# Minibinder design against a Paeniglutamicibacter cupin domain-containing protein

The target is a cupin domain-containing protein from Paeniglutamicibacter.

Target sequence: MSAKEFPQLLGGQALRVNRVPLNPEPVSTEHVSGEPATTATVPLGTLAGTEFGIWEMGVGSVYDVEAEEIFVVTAGHGTVVIEPFDGHPARTADLVPGTVMRLSAGMKTTWTVTEPLRKIYFTVADEPRGSE

Starting binder sequence: MSDRERAIRALREQVRQLRREGKLTDEQARRGLRTLDRYEESGAGFQAINIFKAFLALYSDEEYRREYRKLLQ

In silico complex, binder last:
């Protein structure tokens, strides 16, 4: 369907990311790597071959395998540990408001959140490169 | 088959069904299926799958769209 028939953040609209109500759901026990956590996601739309939206994780620790993504943290506090990937050693990053981070598809990550974390994410919609 | 693999298979069927129902264009369905192929290849886990589910719900679920529109007001 066309973009104007699909609800999304439109040109000129603004949202207060940290004030958007979300519906947190428990993370399945197979992905919990410590304290149980919740996550929530609200998509906001697409732009130039990316999908973007709001993600939230409650206090706790989870393990995941990433898709291609860039994100900006807007609230909360935590860390993410990335296992060795593509010849590079393991890395840890602090997650605080203002953190910008890139994730590559296949990275194995453990997220530990100590204050409920929000981020804006941008992930690849599968677009043909240079052609239709 | 793992829970992740079952989820991806179910999502492929949902994309195909939405295409048959006319809720996705052919191009949208092809893009969705390619995304799920990449997820399967890369091992993408529950967050990528949940993002895909949330995005697909905007095409398939009138109640979700209604609640979503309230966010945009």
């Amino acid at each position: 369907m066309s973009a104007k028939e699909f609800p999304q953040l439109l040109g000129g609209q603004a949202l207060r990311v940290n004030r958007v109500p979300l519906n947190p759901e428990p993370v399945s026990t197979e992905h919990v790597s410590g304290e149980p956590a919740t996550t929530a996601t609200v998509p906001l739309g697409t732009l130039a071959g990316t999908e973007f939206g709001i993600w939230e994780m409650g206090v706790g620790s989870v393990y995941d395998v990433e898709a291609e993504e860039i994100f900006v943290v807007t609230a909360g506090h935590g860390t993410v540990v990335i296992e060795p990937f593509d010849g590079h050693p393991a890395r840890t990053a602090d997650l605080v408001p203002g953190t910008v981070m890139r994730l590559s598809a296949g990275m194995k990550t453990t997220w530990t959140v100590t204050e409920p974390l929000r981020k804006i994410y941008f992930t690849v919609a599968d677009e043909p490169r240079g052609s239709e | 088959m793992s829970d992740r693999e079952r989820a991806i298979r179910a999502l492929r069927e949902q994309v195909r069904q939405l295409r048959r129902e006319g809720k996705l264009t052919d191009e949208q369905a092809r893009r969705g299926l390619r995304t799920l192929d990449r997820y399967e290849e890369s091992g993408a886990g529950f967050q990528a799958i949940n993002i895909f589910k949330a995005f697909l719900a905007l095409y398939s679920d009138e109640e979700y769209r209604r609640e979503y529109r309230k966010l945009l007001q």

All structures and binding outcomes here are computed predictions, and none has been measured.

1. F46T, in binder helix 3, is predicted to diminish binding greatly, so the starting design remains the reference. F46 lies against target V27, H31, V62 and D64, and its backbone hydrogen-bonds to D64. With threonine, the binder has no reliable placement, perhaps because a short, branched side chain cannot cover this patch.

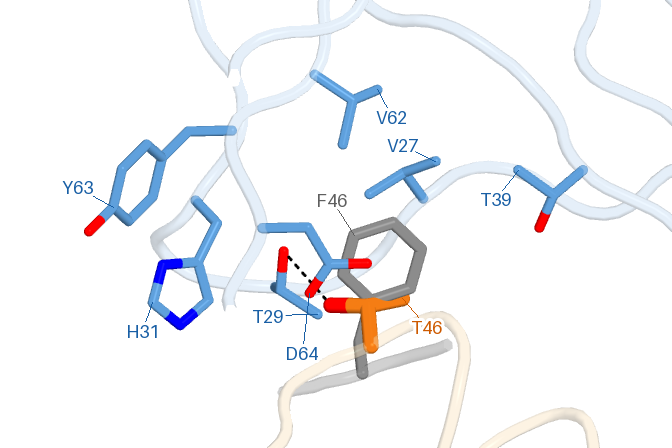
F46T beside target V27, H31, V62 and D64, with the old side chain gray, the new one orange and target residues blue. Here and below, any dashes link polar atoms that lie close in one sampled model; a bond that most other predictions lack is treated as absent in the text.

2. Y59K, in helix 3, is expected to enhance affinity and becomes the reference. Lysine keeps the contact that tyrosine makes with target F6, and neighboring binder L58 gains one with target P7. An aromatic ring seems unnecessary here, plausibly because lysine's hydrocarbon stem can serve instead.

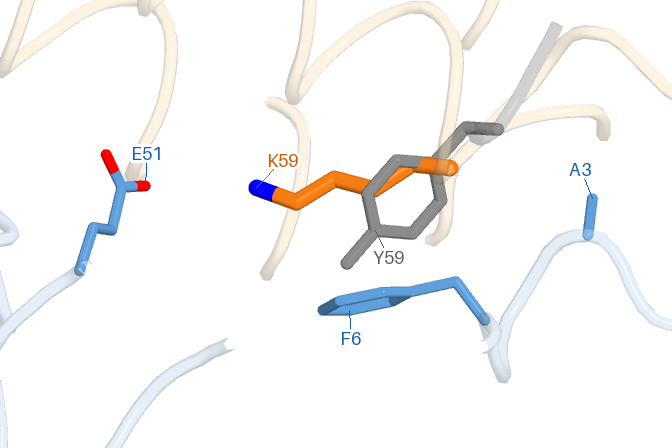
Y59K with target A3, F6 and E51.

3. Y39N, in helix 2, brings a large predicted loss and is dropped. Y39 only grazes target A67, yet the asparagine variant cannot be placed with confidence. So slight a contact does not explain the result.

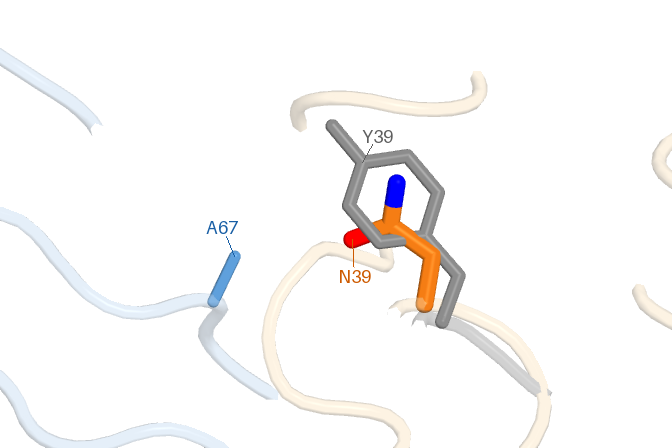
Y39N, overlaid on the earlier design's pose, with target A67.

4. N50S and I51P, both in helix 3, are predicted to destabilize the complex severely, and neither is kept. N50 has no lasting target contact, while I51 rests on target Y121. The variant has no dependable pose. Proline may disrupt the helix, though its effect is not isolated.

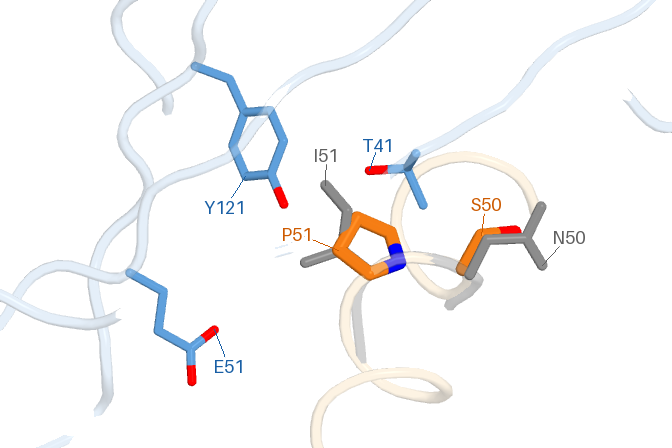
N50S and I51P, overlaid on the earlier design's pose, with target T41, E51 and Y121.

5. F55N in helix 3 and Y64W in helix 4 are expected to reduce affinity sharply and are discarded. F55 meets target P43, G45 and E51, whereas asparagine loses G45 and adds a hydrogen bond to E51. W64 gives up a faint contact with target P43. Binder L71 also loses target V42, and binder L72 loses target Q8 and Q13, suggesting that helix 4 sits less well.

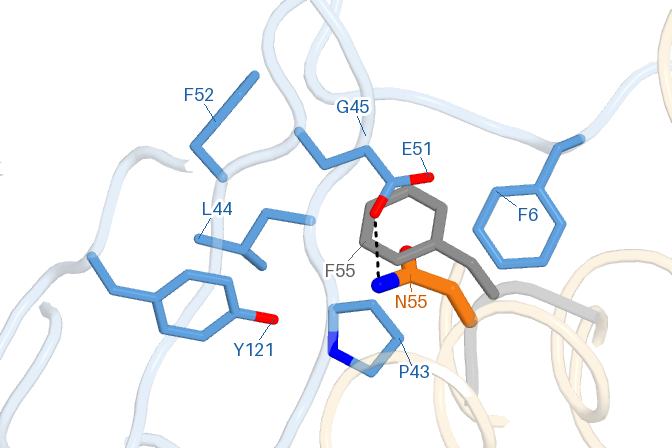
F55N with target F6, P43, G45 and E51.

6. R69Q, in helix 4, is predicted to diminish binding markedly, and the reference stands. Both side chains lie against target P7, which binder L72 now reaches too. The edit removes a positive charge, but the contacts do not account for the loss.

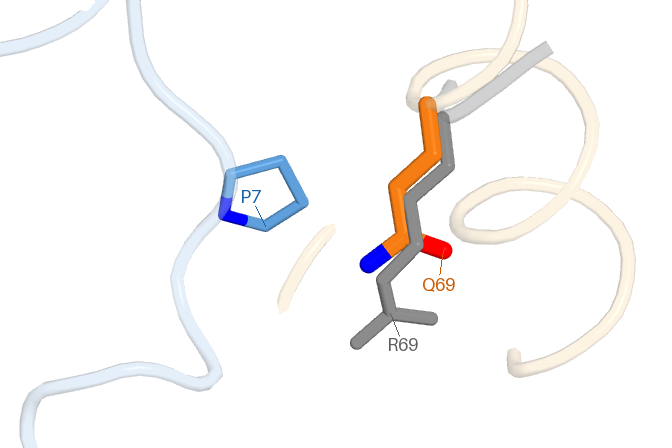
R69Q with target P7.

7. F46H and F55S, in helix 3, leave predicted binding about the same and are not adopted. H46 packs less widely than phenylalanine, but keeps target V27 and the backbone bond to D64, and adds a hydrogen bond to target T39. S55 only brushes target P43 and E51. Elsewhere, binder E27 gains contact with target P128, and binder Q47 hydrogen-bonds to target E69. New interactions may offset the lost packing.

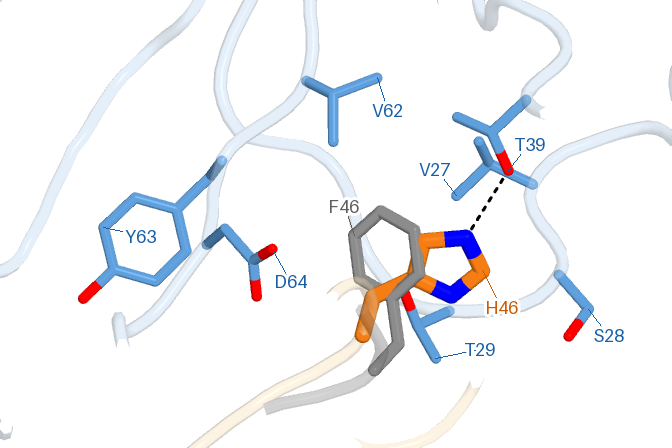
F46H with target V27, T39, V62 and D64.

8. S42V in helix 2 and R69Y in helix 4 give a large predicted loss and are set aside. In the reference, S42 sits against target A105 and R69 against target P7. The variant's placement is uncertain, and either edit could be responsible.

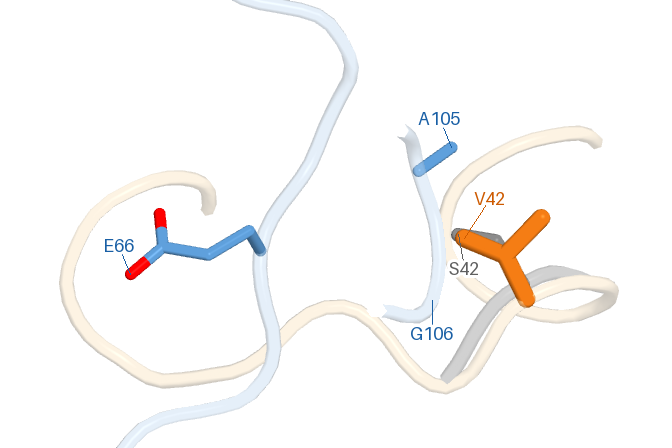
S42V with target E66, A105 and G106.

9. Q28K in helix 2 and A44W in the following loop are predicted to destabilize the complex greatly, so both are dropped. Q28 hydrogen-bonds to the backbone of target K4, and A44 skims target V65, E66 and A67. No reliable pose emerges for the variant. Tryptophan may crowd the loop, or lysine may be repelled by target K4.

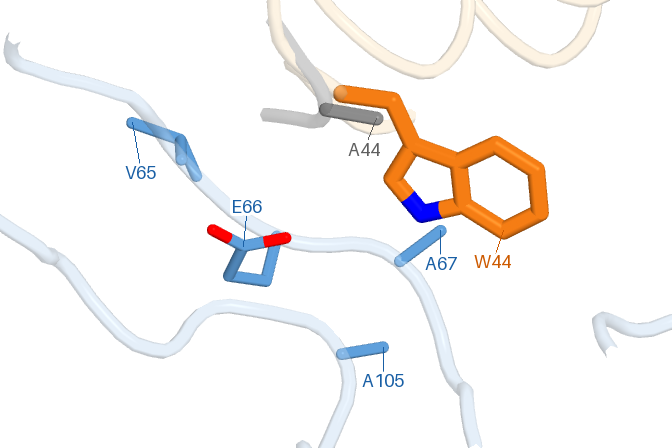
A44W with target V65, E66, A67 and A105.

10. F55M, in helix 3, is predicted to boost binding and joins Y59K in the reference. Phenylalanine contacts target P43, G45 and E51, while methionine contacts target F6 and E51. A flexible nonpolar chain may fit this surface better than a rigid ring.

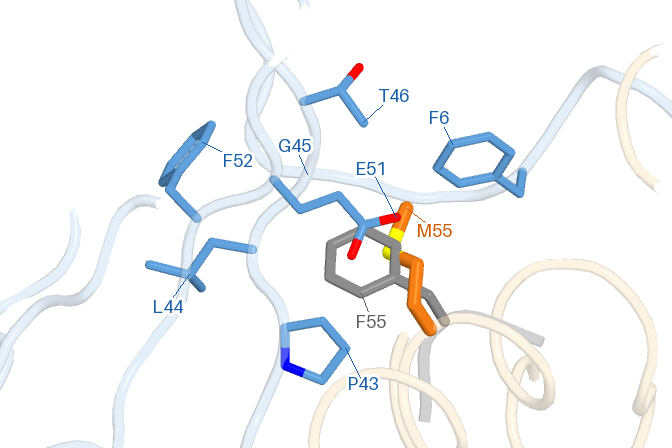
F55M with target F6, P43, G45 and E51.

11. S42G, in helix 2, is expected to reduce affinity substantially and is not kept. Serine's packing against target A105 gives way to glancing contacts with target V65 and G106. Glycine may be costly both because it lacks a side chain and because it loosens helices.

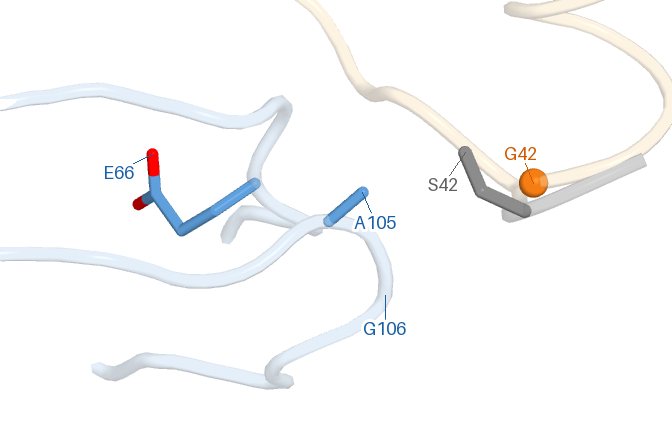
S42G with target E66, A105 and G106.

12. R30K, in helix 2, makes little difference to predicted affinity, and the reference keeps arginine. Neither residue has a steady target contact, and the charge is preserved.

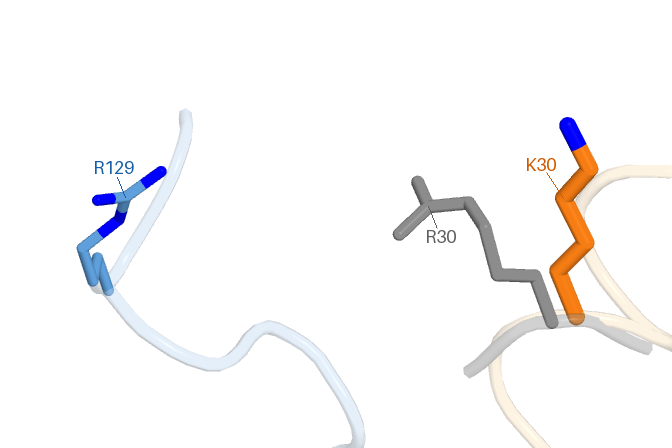
R30K with target R129.

13. With E27P, in helix 2, predicted binding is essentially unchanged, and the edit is left out. E27 has no persistent target contact, and proline only grazes target E132. Proline is probably tolerated because it sits near the start of the helix.

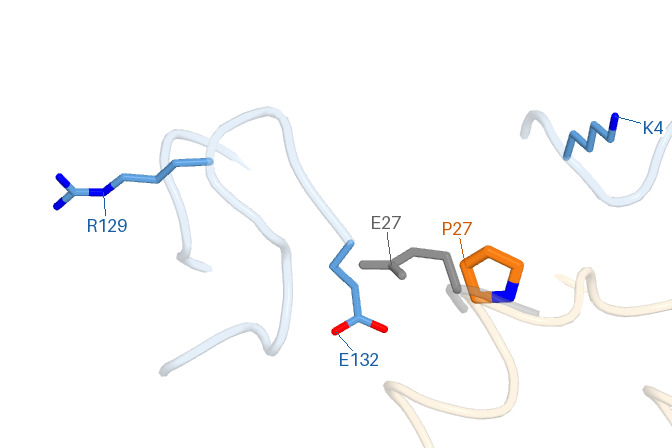
E27P with target K4, R129 and E132.

14. I51M in helix 3 and Y68W in helix 4 are predicted to stabilize the complex, and both enter the reference. M51 keeps target Y121 and also reaches T41 and W55. W68 retains target P7, Q8 and the hydrogen bond to the P43 backbone, but loses packing against V42 and P43. Binder M55, Y64 and L72 gain target G45, P43 and V20, respectively. Methionine's longer reach may suit the aromatic patch, though neither edit can be credited alone.

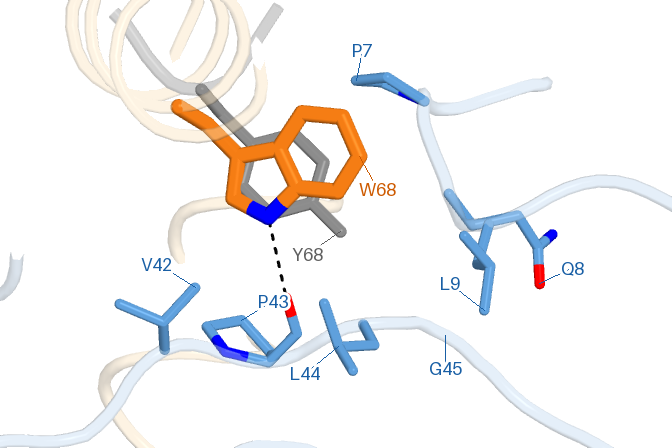
Y68W with target P7, Q8, V42 and P43.

15. Q28A, in helix 2, is expected to leave affinity much as it is and is not carried forward. Alanine loses the hydrogen bond to the backbone of target K4 and makes no steady contact in its place, so that bond appears dispensable.

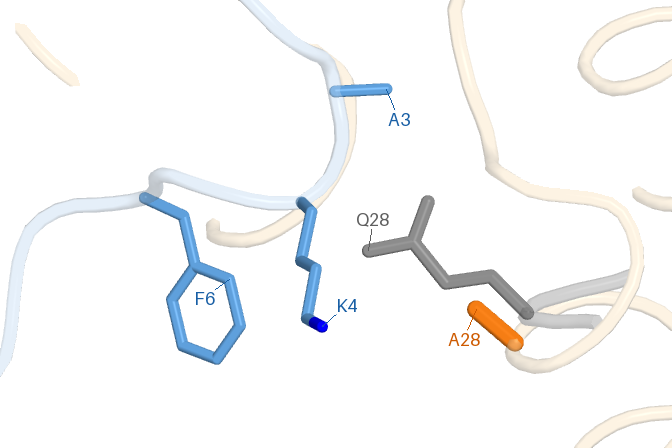
Q28A with target A3, K4 and F6.

16. K23R, in the loop before helix 2, and L71V, in helix 4, produce a large predicted loss and are discarded. R23 loses a faint contact with target K4, and position 71 shifts from target P21 to V20. Binder T25, Q47 and M55 lose target A3, K119 and F6, respectively. A salt bridge from binder R34 to target D126 and a hydrogen bond from binder Q47 to target W55 appear, but seemingly do not compensate.

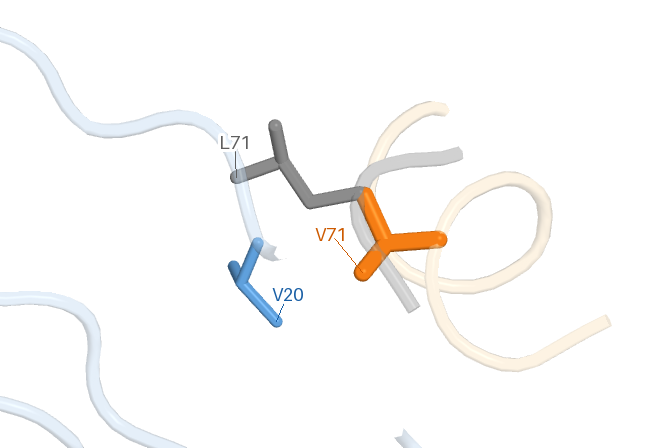
L71V with target V20, the old binder overlaid on the new pose.

17. A44I, in the loop before helix 3, and K59Q, within that helix, are predicted to diminish binding greatly, and the reference stands. I44 presses against target A67, while binder Y39 loses that contact. Q59 keeps target F6 but lacks the salt bridge that K59 makes with target E51 in the current reference. Among other shifts, binder T25 loses target A3, and binder R38 gains a salt bridge with target D126. Either the lost charge or the added bulk could be the cause.

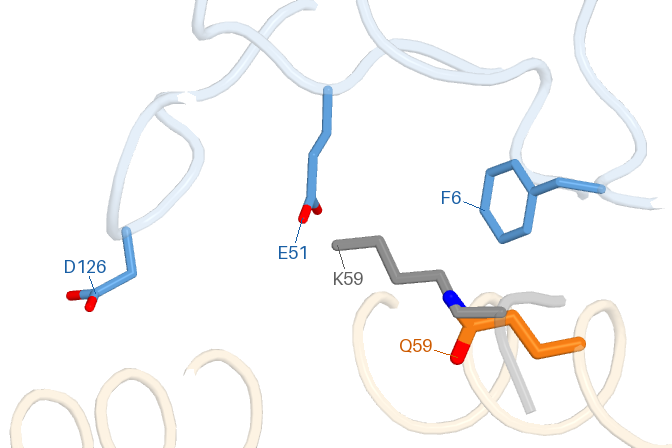
K59Q with target F6, E51 and D126.

18. R31Y in helix 2 and G45M in the following loop are expected to reduce affinity steeply and are dropped. R31 packs against target D126 and forms a salt bridge with it, while binder G45 shares a backbone hydrogen bond with target V65. The variant has no trustworthy placement. Tyrosine cannot supply the charge, and methionine may strain a loop suited to glycine.

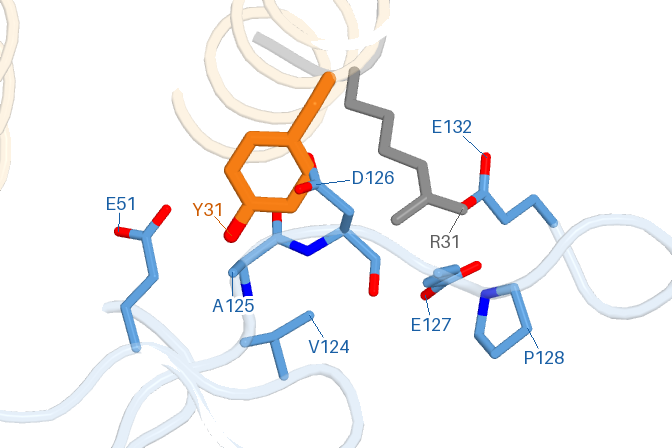
R31Y, overlaid on the earlier design's pose, with target A125, D126 and E127.

19. T25V, in the loop before helix 2, yields no clear predicted gain or loss, so threonine stays. Both residues rest against target A3 and K4, suggesting that their shared branched shape matters more than the hydroxyl.

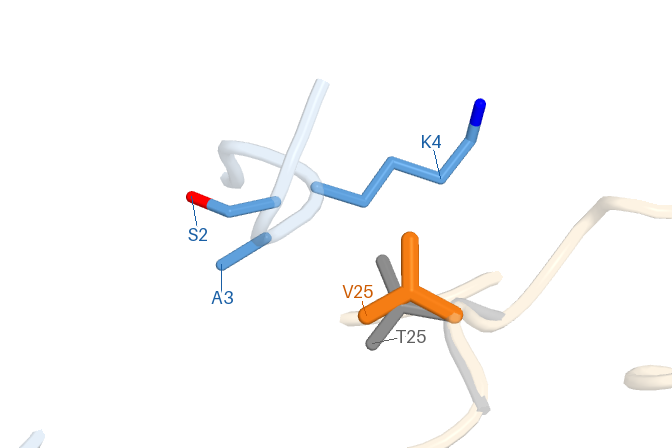
T25V with target S2, A3 and K4.

The best design overall is the reference from trial 14. It carries I51M, F55M, Y59K and Y68W, has a confidently modelled interface, and shows a large predicted gain over the start.

Final binder sequence: MSDRERAIRALREQVRQLRREGKLTDEQARRGLRTLDRYEESGAGFQAINMFKAMLALKSDEEYRREWRKLLQ

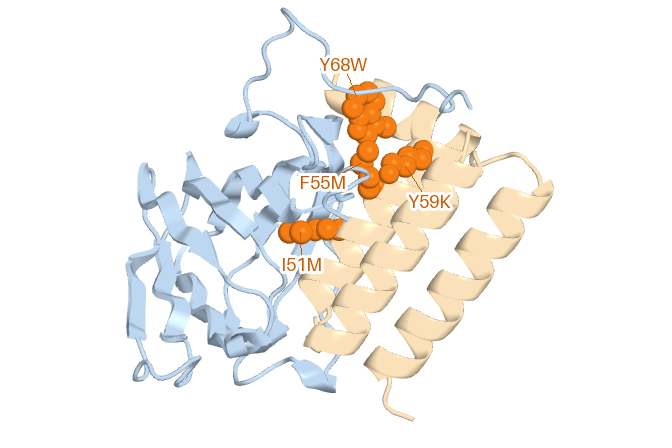
The final complex, with the target pale blue, the binder pale orange and the side chains of I51M, F55M, Y59K and Y68W as orange spheres.

Against this target, the predictions favor a largely nonpolar face on binder helices 3 and 4. It has a ring at position 46 over target V27 and V62, methionine at 51 against target W55 and Y121, and methionine at 55 beside target F6. Lysine suits position 59, near target F6 and E51, while binder W68, R69 and L71 cover target P7, Q8 and P21. The support for binder M51 and W68 comes only as a pair.

The predictions also favor keeping binder Y39 and S42, and disfavor the single edits Y39N, S42G, F46T and R69Q. Less certainly, since the evidence comes from paired edits, they argue against proline at binder position 51, bulk at 44 or 45, a shorter side chain at 71, and removal of the positive charges at 31 and 59 that face target D126 and E51.